Shaping a nanobody against a nucleotide-binding protein

An arginine sits on a strand at the very start of our target, a nucleotide-binding protein from Desulfurococcaceae. Its long, positively charged side chain offers a binder both hydrogen bonds and a surface to lean on.

The target sequence: MGRVVLDTSVVAKSVLAPPRYLERDIYKREIETRQKIRVILSLLEKMNYKVFFPKAGIIEVASVLKRSGMPREHVLKVVESLNNTFIVIDEDVVYDKALEVALTTAPSGFDTYFLALALLTDSLLVTDDKGMANQARRLRLNVIFVRETSTEEIRAKLLGQ

The starting nanobody: QVQLQESGGGLVQAGGSLRLSCAASGSTSSIRVMDWDRQAPGKQRELVATILVGDVLAYADSVKGRFTISRDNAKNTVYLQMNSLKPEDTAVYYCNAHVPRRGGPGLDYWGQGTQVTVSS

This is the structural model for those sequences.
Amino acid sequence: MGRVVLDTSVVAKSVLAPPRYLERDIYKREIETRQKIRVILSLLEKMNYKVFFPKAGIIEVASVLKRSGMPREHVLKVVESLNNTFIVIDEDVVYDKALEVALTTAPSGFDTYFLALALLTDSLLVTDDKGMANQARRLRLNVIFVRETSTEEIRAKLLGQ
Amino acid sequence: QVQLQESGGGLVQAGGSLRLSCAASGSTSSIRVMDWDRQAPGKQRELVATILVGDVLAYADSVKGRFTISRDNAKNTVYLQMNSLKPEDTAVYYCNAHVPRRGGPGLDYWGQGTQVTVSS
Repeated sequence: MGRVVLDTSVVAKSVLAPPRYLERDIYKREIETRQKIRVILSLLEKMNYKVFFPKAGIIEVASVLKRSGMPREHVLKVVESLNNTFIVIDEDVVYDKALEVALTTAPSGFDTYFLALALLTDSLLVTDDKGMANQARRLRLNVIFVRETSTEEIRAKLLGQ
Repeated sequence: QVQLQESGGGLVQAGGSLRLSCAASGSTSSIRVMDWDRQAPGKQRELVATILVGDVLAYADSVKGRFTISRDNAKNTVYLQMNSLKPEDTAVYYCNAHVPRRGGPGLDYWGQGTQVTVSS
């Protein structure tokens, strides 16, 4: 049974359409990235993966969704879904490892908790944030950087674990 | 190599208690995380509780406040204390030990499971 941590970028892109004002090539990449995220989420469910998520990450998702214009009641439904679907981990459990990560690679504050949780649970990290992916590689975590990973490679990693 | 043996299952009345044990043997110093999972008939296996060497990581929402996971490192044994049992807790309970590997996904070792049946 697989173990995974999804970061905020993946969760947010799973529920938000790419902005229509993006440059054509970037918009096309974002549409493709969103389709890959849908494949990932489908495979995680089908293969019954344990999906770990830091509690503070739920607040970060809520903030991102609200700033993107999502109505309050819809944001609350997404928050409820995350709490019911993911294995949500309290910050005090992650704190010591997060401090170690902060002192090792100096990631941003929220990134630190996602990276630390992936280390503690020995999880595959899935992100569409280049900085997060680079930090994960420096920490020798297994990582999927969605926009730069083909659908075939995604399937191989999730099915061939 | 890690071997796991669950014990402590059985038939119990609703509102009762059981204590499950999972004894680990073999290369136990390499174990990172231990979980209790359960599988009811016709359902997917689901996480019940997960524990690191020194700290509880999480409980499923459906068992919070009723179940307690604990670990005796000297005996290489993980326990699940199950209080206020409900008929919906009826399942086969499995112990899992997760061992990290360099350059790839870690390995999961599973016990054979122990049946818990809660009658009304």

Residues are numbered sequentially along each chain, not by an antibody scheme. Every structure here, and every gain, loss or tie, is estimated by computation rather than measured. Each candidate makes replacements in the nanobody and is compared with the working design, the best one so far.

Q: What happens with Asp35Asn, in CDR1?

A: Predicted affinity decreases sharply. Asp35 forms salt bridges with the target's Arg3 and Lys50, whereas asparagine hardly reaches either. The two are almost the same shape, so the missing negative charge is the likely cause.

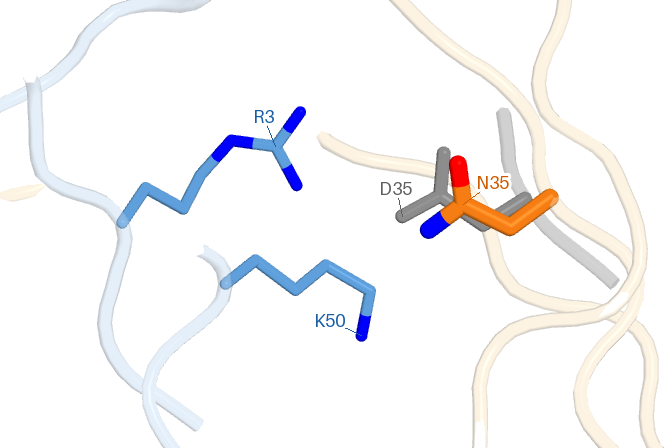
Asp35Asn beside target Arg3 and Lys50, with the old side chain gray, the new one orange and target residues blue. Here and below, any dashes link polar atoms that lie close in one sampled model; the text counts only contacts that most of the models share.

Q: How does Pro100Glu fare in CDR3?

A: The modelled interface deteriorates badly. Proline rests against the target's Asp122. Glutamate puts a second negative charge there, probably trading a snug contact for repulsion.

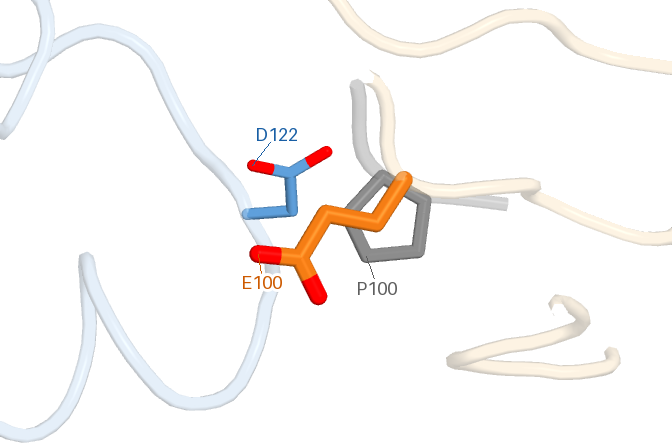
Pro100Glu with target Asp122.

Q: Suppose we pair Arg32Ile in CDR1 with Gly104Ala in CDR3?

A: Predicted affinity decreases. Arg32 hydrogen-bonds to the backbone of target Leu119, which isoleucine's side chain cannot do. Ala104 loses glycine's backbone hydrogen bond to target Asn142, and the binder's Arg102 ends up near the like-charged target Arg140. Either replacement could be responsible.

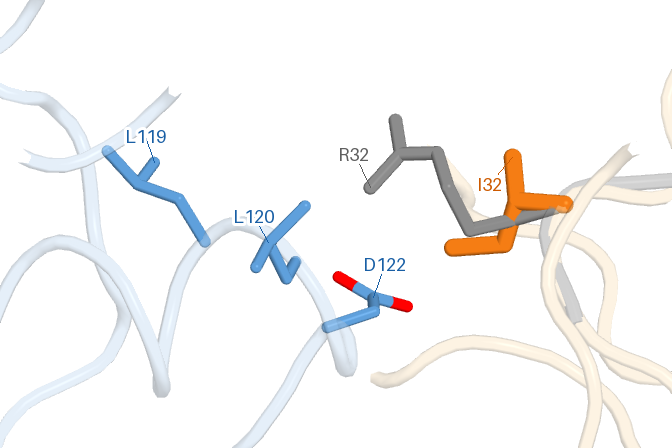
Arg32Ile with target Leu119, Leu120 and Asp122.

Q: What about Pro100Ala with Gly104Asp?

A: There is a large decrease in predicted affinity. Alanine only grazes target Asp122, Asp104 gives up the bond to target Asn142, and neighbouring Pro105 leaves target Gln161. Proline and glycine may both help shape CDR3, but their effects cannot be separated here.

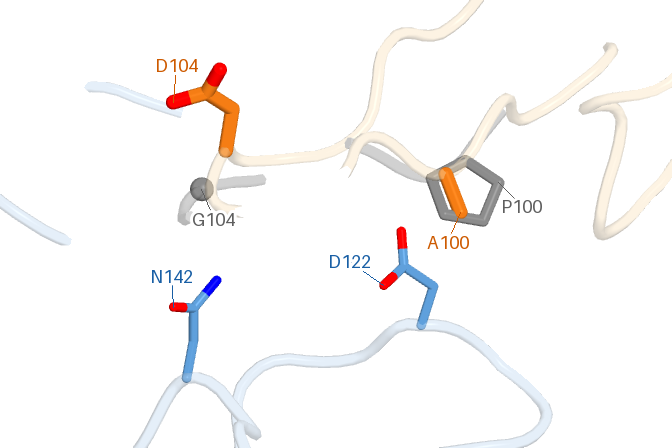
Pro100Ala and Gly104Asp with target Asp122 and Asn142.

Q: What do Arg101Tyr and Asp108Tyr do together in CDR3?

A: The modelled interface deteriorates. Both original residues make little contact, as does Tyr101. Tyr108 lies against target Met1, Gly2 and Arg3 and hydrogen-bonds to the Arg3 backbone. However, the pose shifts, and the binder's Arg32, Gln44 and Arg45 lose earlier contacts, which may outweigh the gain.

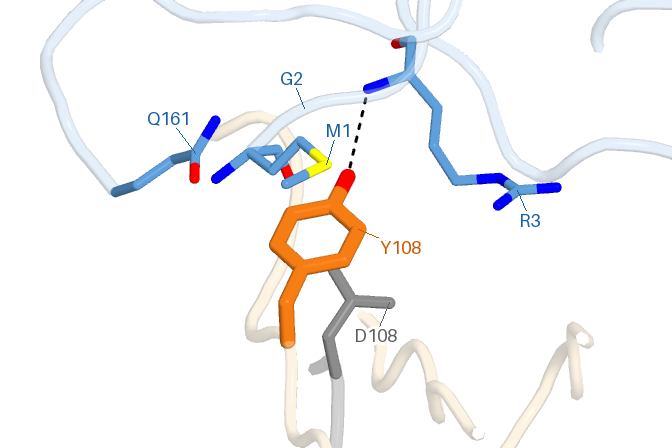
Asp108Tyr with target Met1, Gly2, Arg3 and Gln161.

Q: And Val33Tyr, in CDR1?

A: Predicted affinity decreases steeply. Valine only brushes the target, while tyrosine presses against target Arg3 and Thr121, hydrogen-bonding to Arg3 and the Thr121 backbone. These added contacts do not explain the loss; perhaps the ring is too bulky.

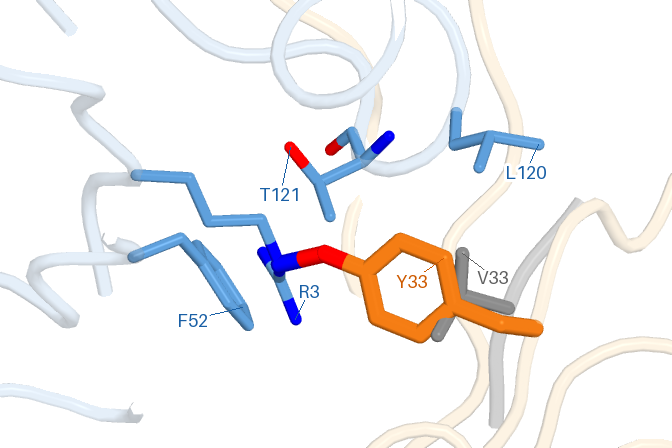
Val33Tyr with target Arg3, Phe52, Leu120 and Thr121.

Q: What follows from Leu57Ile, in CDR2?

A: Predicted affinity increases, and this becomes the working design. Neither side chain makes much contact, but the neighbours change. The binder's Leu52 settles on target Thr121, and its Val53 gains packing and a backbone-to-backbone hydrogen bond with target Leu120, although Arg32, Gln44 and Arg45 lose contacts. Isoleucine, branched close to the backbone, may reseat the loop.

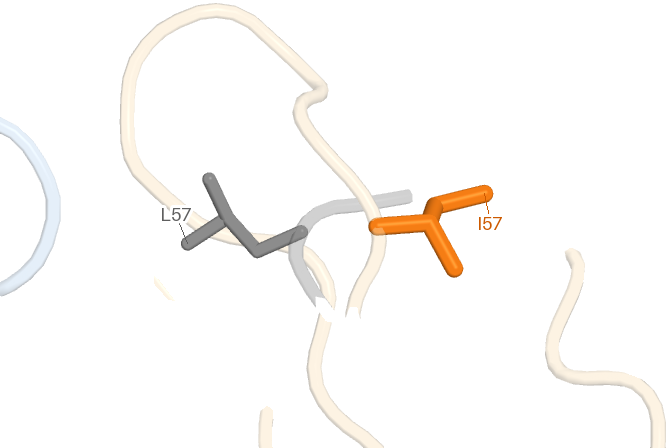
Leu57Ile, with the old binder overlaid on the new pose and no target residue near enough to draw.

Q: With Ile57 in place, how does Leu52Phe do in CDR2?

A: The modelled interface deteriorates. Phenylalanine covers target Leu120 and Thr121 as leucine does, but the binder's Val53 and Val56 lose their hold on Leu120. The rigid ring plausibly displaces them.

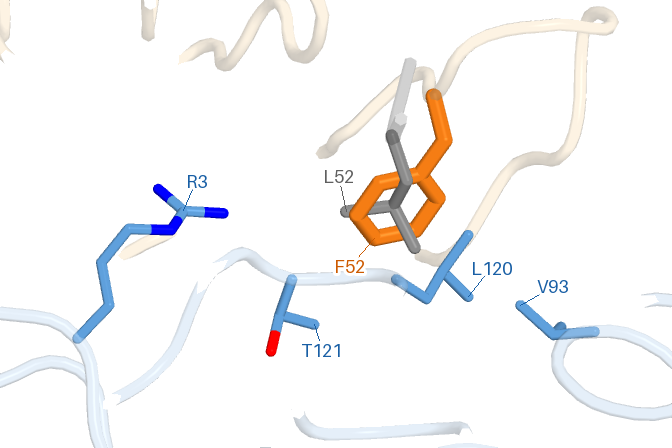
Leu52Phe with target Arg3, Val93, Leu120 and Thr121.

Q: What happens next door, with Val53Met?

A: Predicted affinity decreases greatly. Valine's packing and backbone bond with target Leu120 vanish, and methionine finds no stable partner. The binder's Val56 also leaves Leu120, and its Lys64 loses a salt bridge to target Asp90. A long side chain seems to fit poorly here.

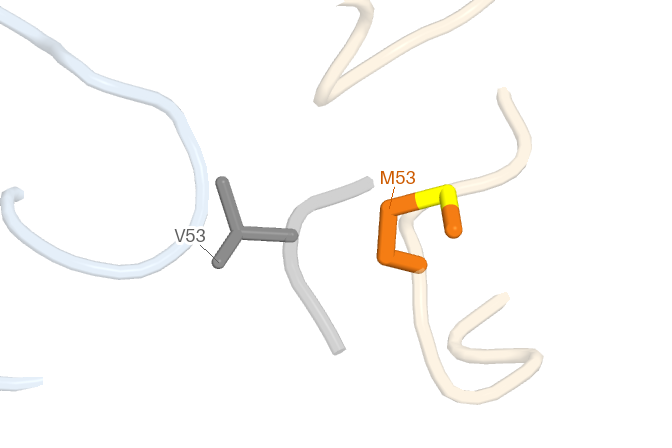
Val53Met, with the old binder superimposed on the new pose and no target residue within drawing range.

Q: How about Ala58Leu, also in CDR2?

A: The result is a decrease in predicted affinity. Alanine sits against target Val93, whereas leucine contacts target Ile89 instead. One greasy contact replaces another, leaving the cause unclear.

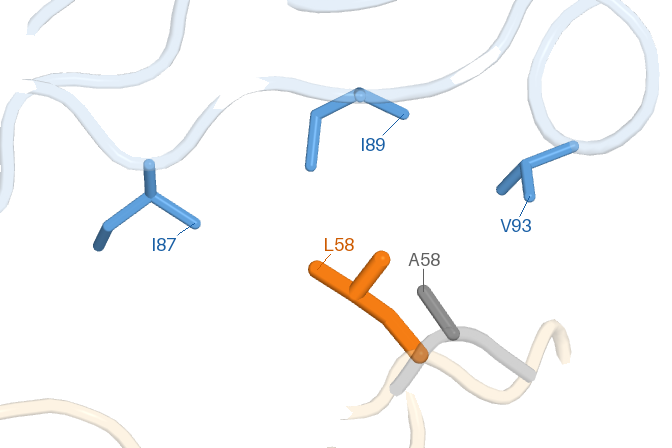
Ala58Leu with target Ile87, Ile89 and Val93.

Q: What does Val53Pro do?

A: Predicted affinity is essentially unchanged, and we keep valine. Proline loses the backbone hydrogen bond but still nestles against target Leu120, while the binder's Gln44 and Arg45 regain contacts. Compact nonpolar packing may matter more here than that bond.

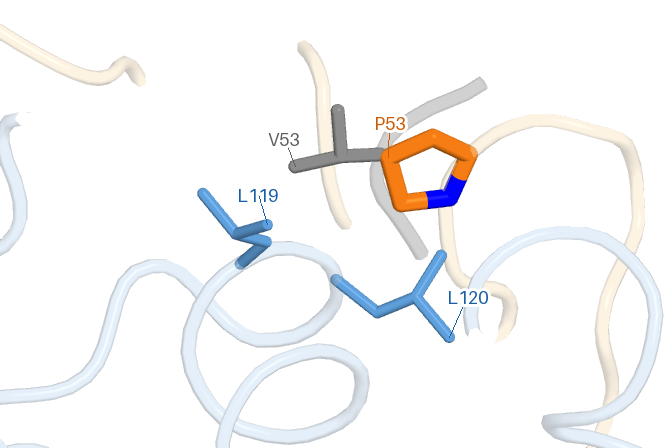
Val53Pro with target Leu119 and Leu120.

Q: What does Asp35Asn do now that Ile57 is present?

A: The modelled interface deteriorates severely. In place of a pose with salt bridges to target Arg3 and Lys50, no reliable binding arrangement emerges. Both backgrounds thus point to a need for this charge.

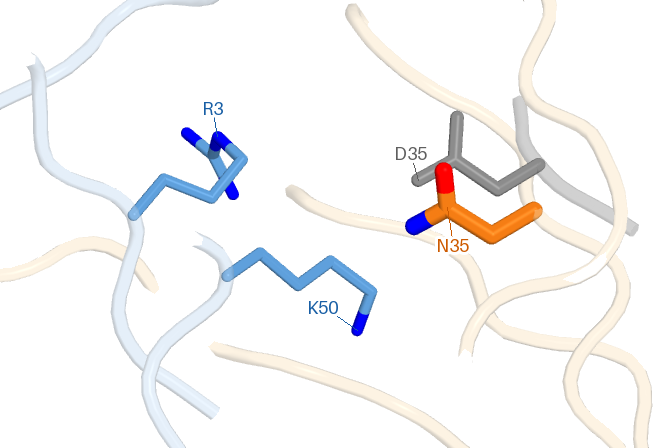
Asp35Asn with target Arg3 and Lys50.

Q: Suppose we combine Leu52Ile and Val53Lys?

A: Predicted affinity decreases by a wide margin. Ile52 keeps target Leu120 but loses Thr121, and Lys53 has none of valine's hold on Leu120. This echoes the long methionine at 53, though either replacement may contribute.

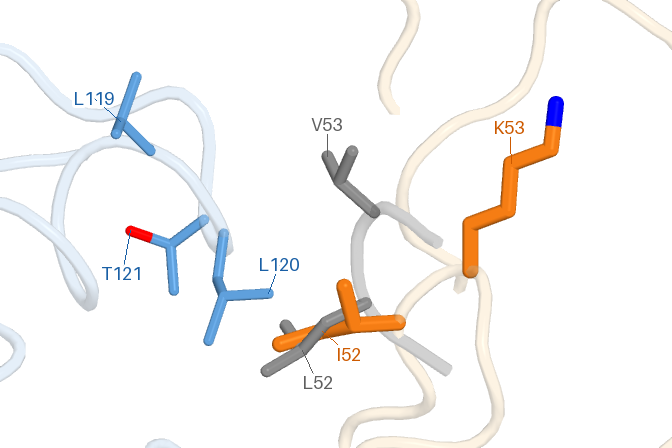
Leu52Ile and Val53Lys with target Leu119, Leu120 and Thr121.

Q: What comes of His98Asn, in CDR3?

A: The modelled interface deteriorates markedly. Histidine lies against both target Arg3 and Asp122 and hydrogen-bonds to each. Asparagine keeps only the packing on Arg3, and the binder's Pro100 slips off Asp122. The ring, able to donate and accept hydrogen bonds, apparently spans the pair as the shorter amide cannot.

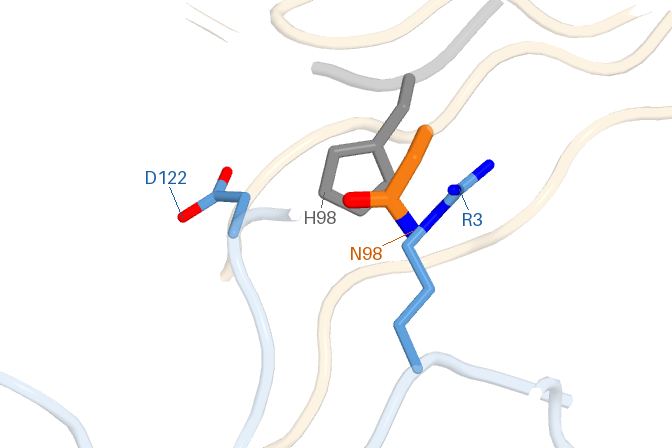
His98Asn with target Arg3 and Asp122.

Q: How do Val33Ile and Leu52Met fare together?

A: The modelled interface improves, and both join the working design. Ile33 packs against target Arg3 and Thr121, where valine made only glancing contact with the target. Met52 retains leucine's contacts with target Leu120 and Thr121. A little extra bulk and a flexible chain may fit where rings did not, but neither replacement can be credited alone.

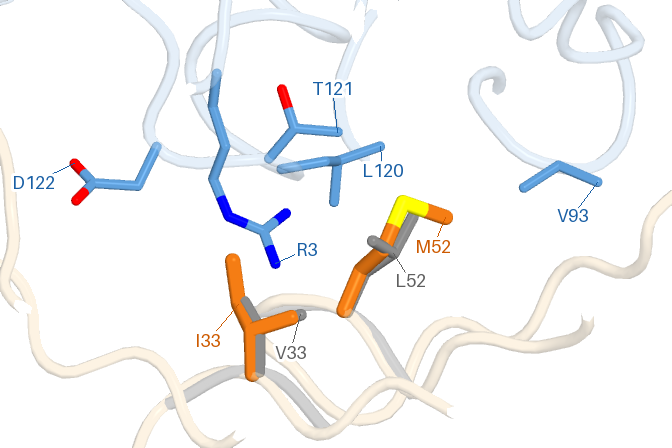
Val33Ile and Leu52Met with target Arg3, Val93, Leu120, Thr121 and Asp122.

The best design overall carries Val33Ile, Leu52Met and Leu57Ile. Its modelled interface is a confident one, and its predicted affinity is far above that of the start.

Its sequence: QVQLQESGGGLVQAGGSLRLSCAASGSTSSIRIMDWDRQAPGKQRELVATIMVGDVIAYADSVKGRFTISRDNAKNTVYLQMNSLKPEDTAVYYCNAHVPRRGGPGLDYWGQGTQVTVSS

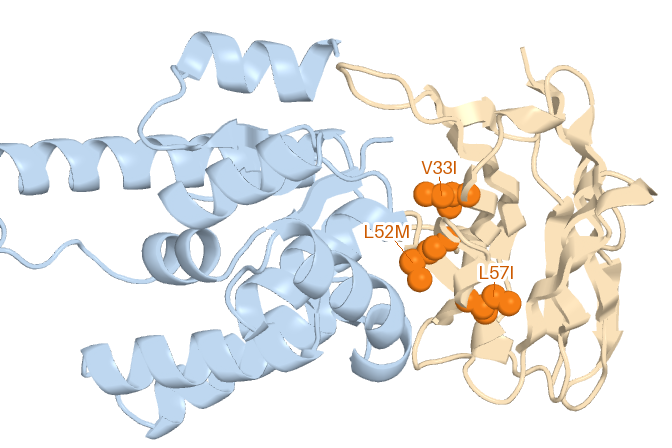
The final complex, target pale blue and binder pale orange, with side chains that differ from the start as orange spheres.

So what does this target want? Around its Arg3 and Lys50, the predictions favor negative charge, above all the binder's Asp35, accompanied by Asp37 and Asp108. They favor His98 bridging target Arg3 and Asp122, with Pro100 against Asp122 and, less certainly, glycine at 104.

Around target Leu120 and Thr121, they favor moderate nonpolar side chains: isoleucine at binder position 33 paired with methionine at 52, and compact valine or proline at 53, with isoleucine at 57 behind them and alanine kept at 58. They disfavor neutralizing Asp35, placing an acid beside target Asp122, aromatic rings at 33 or 52, and long side chains at 53.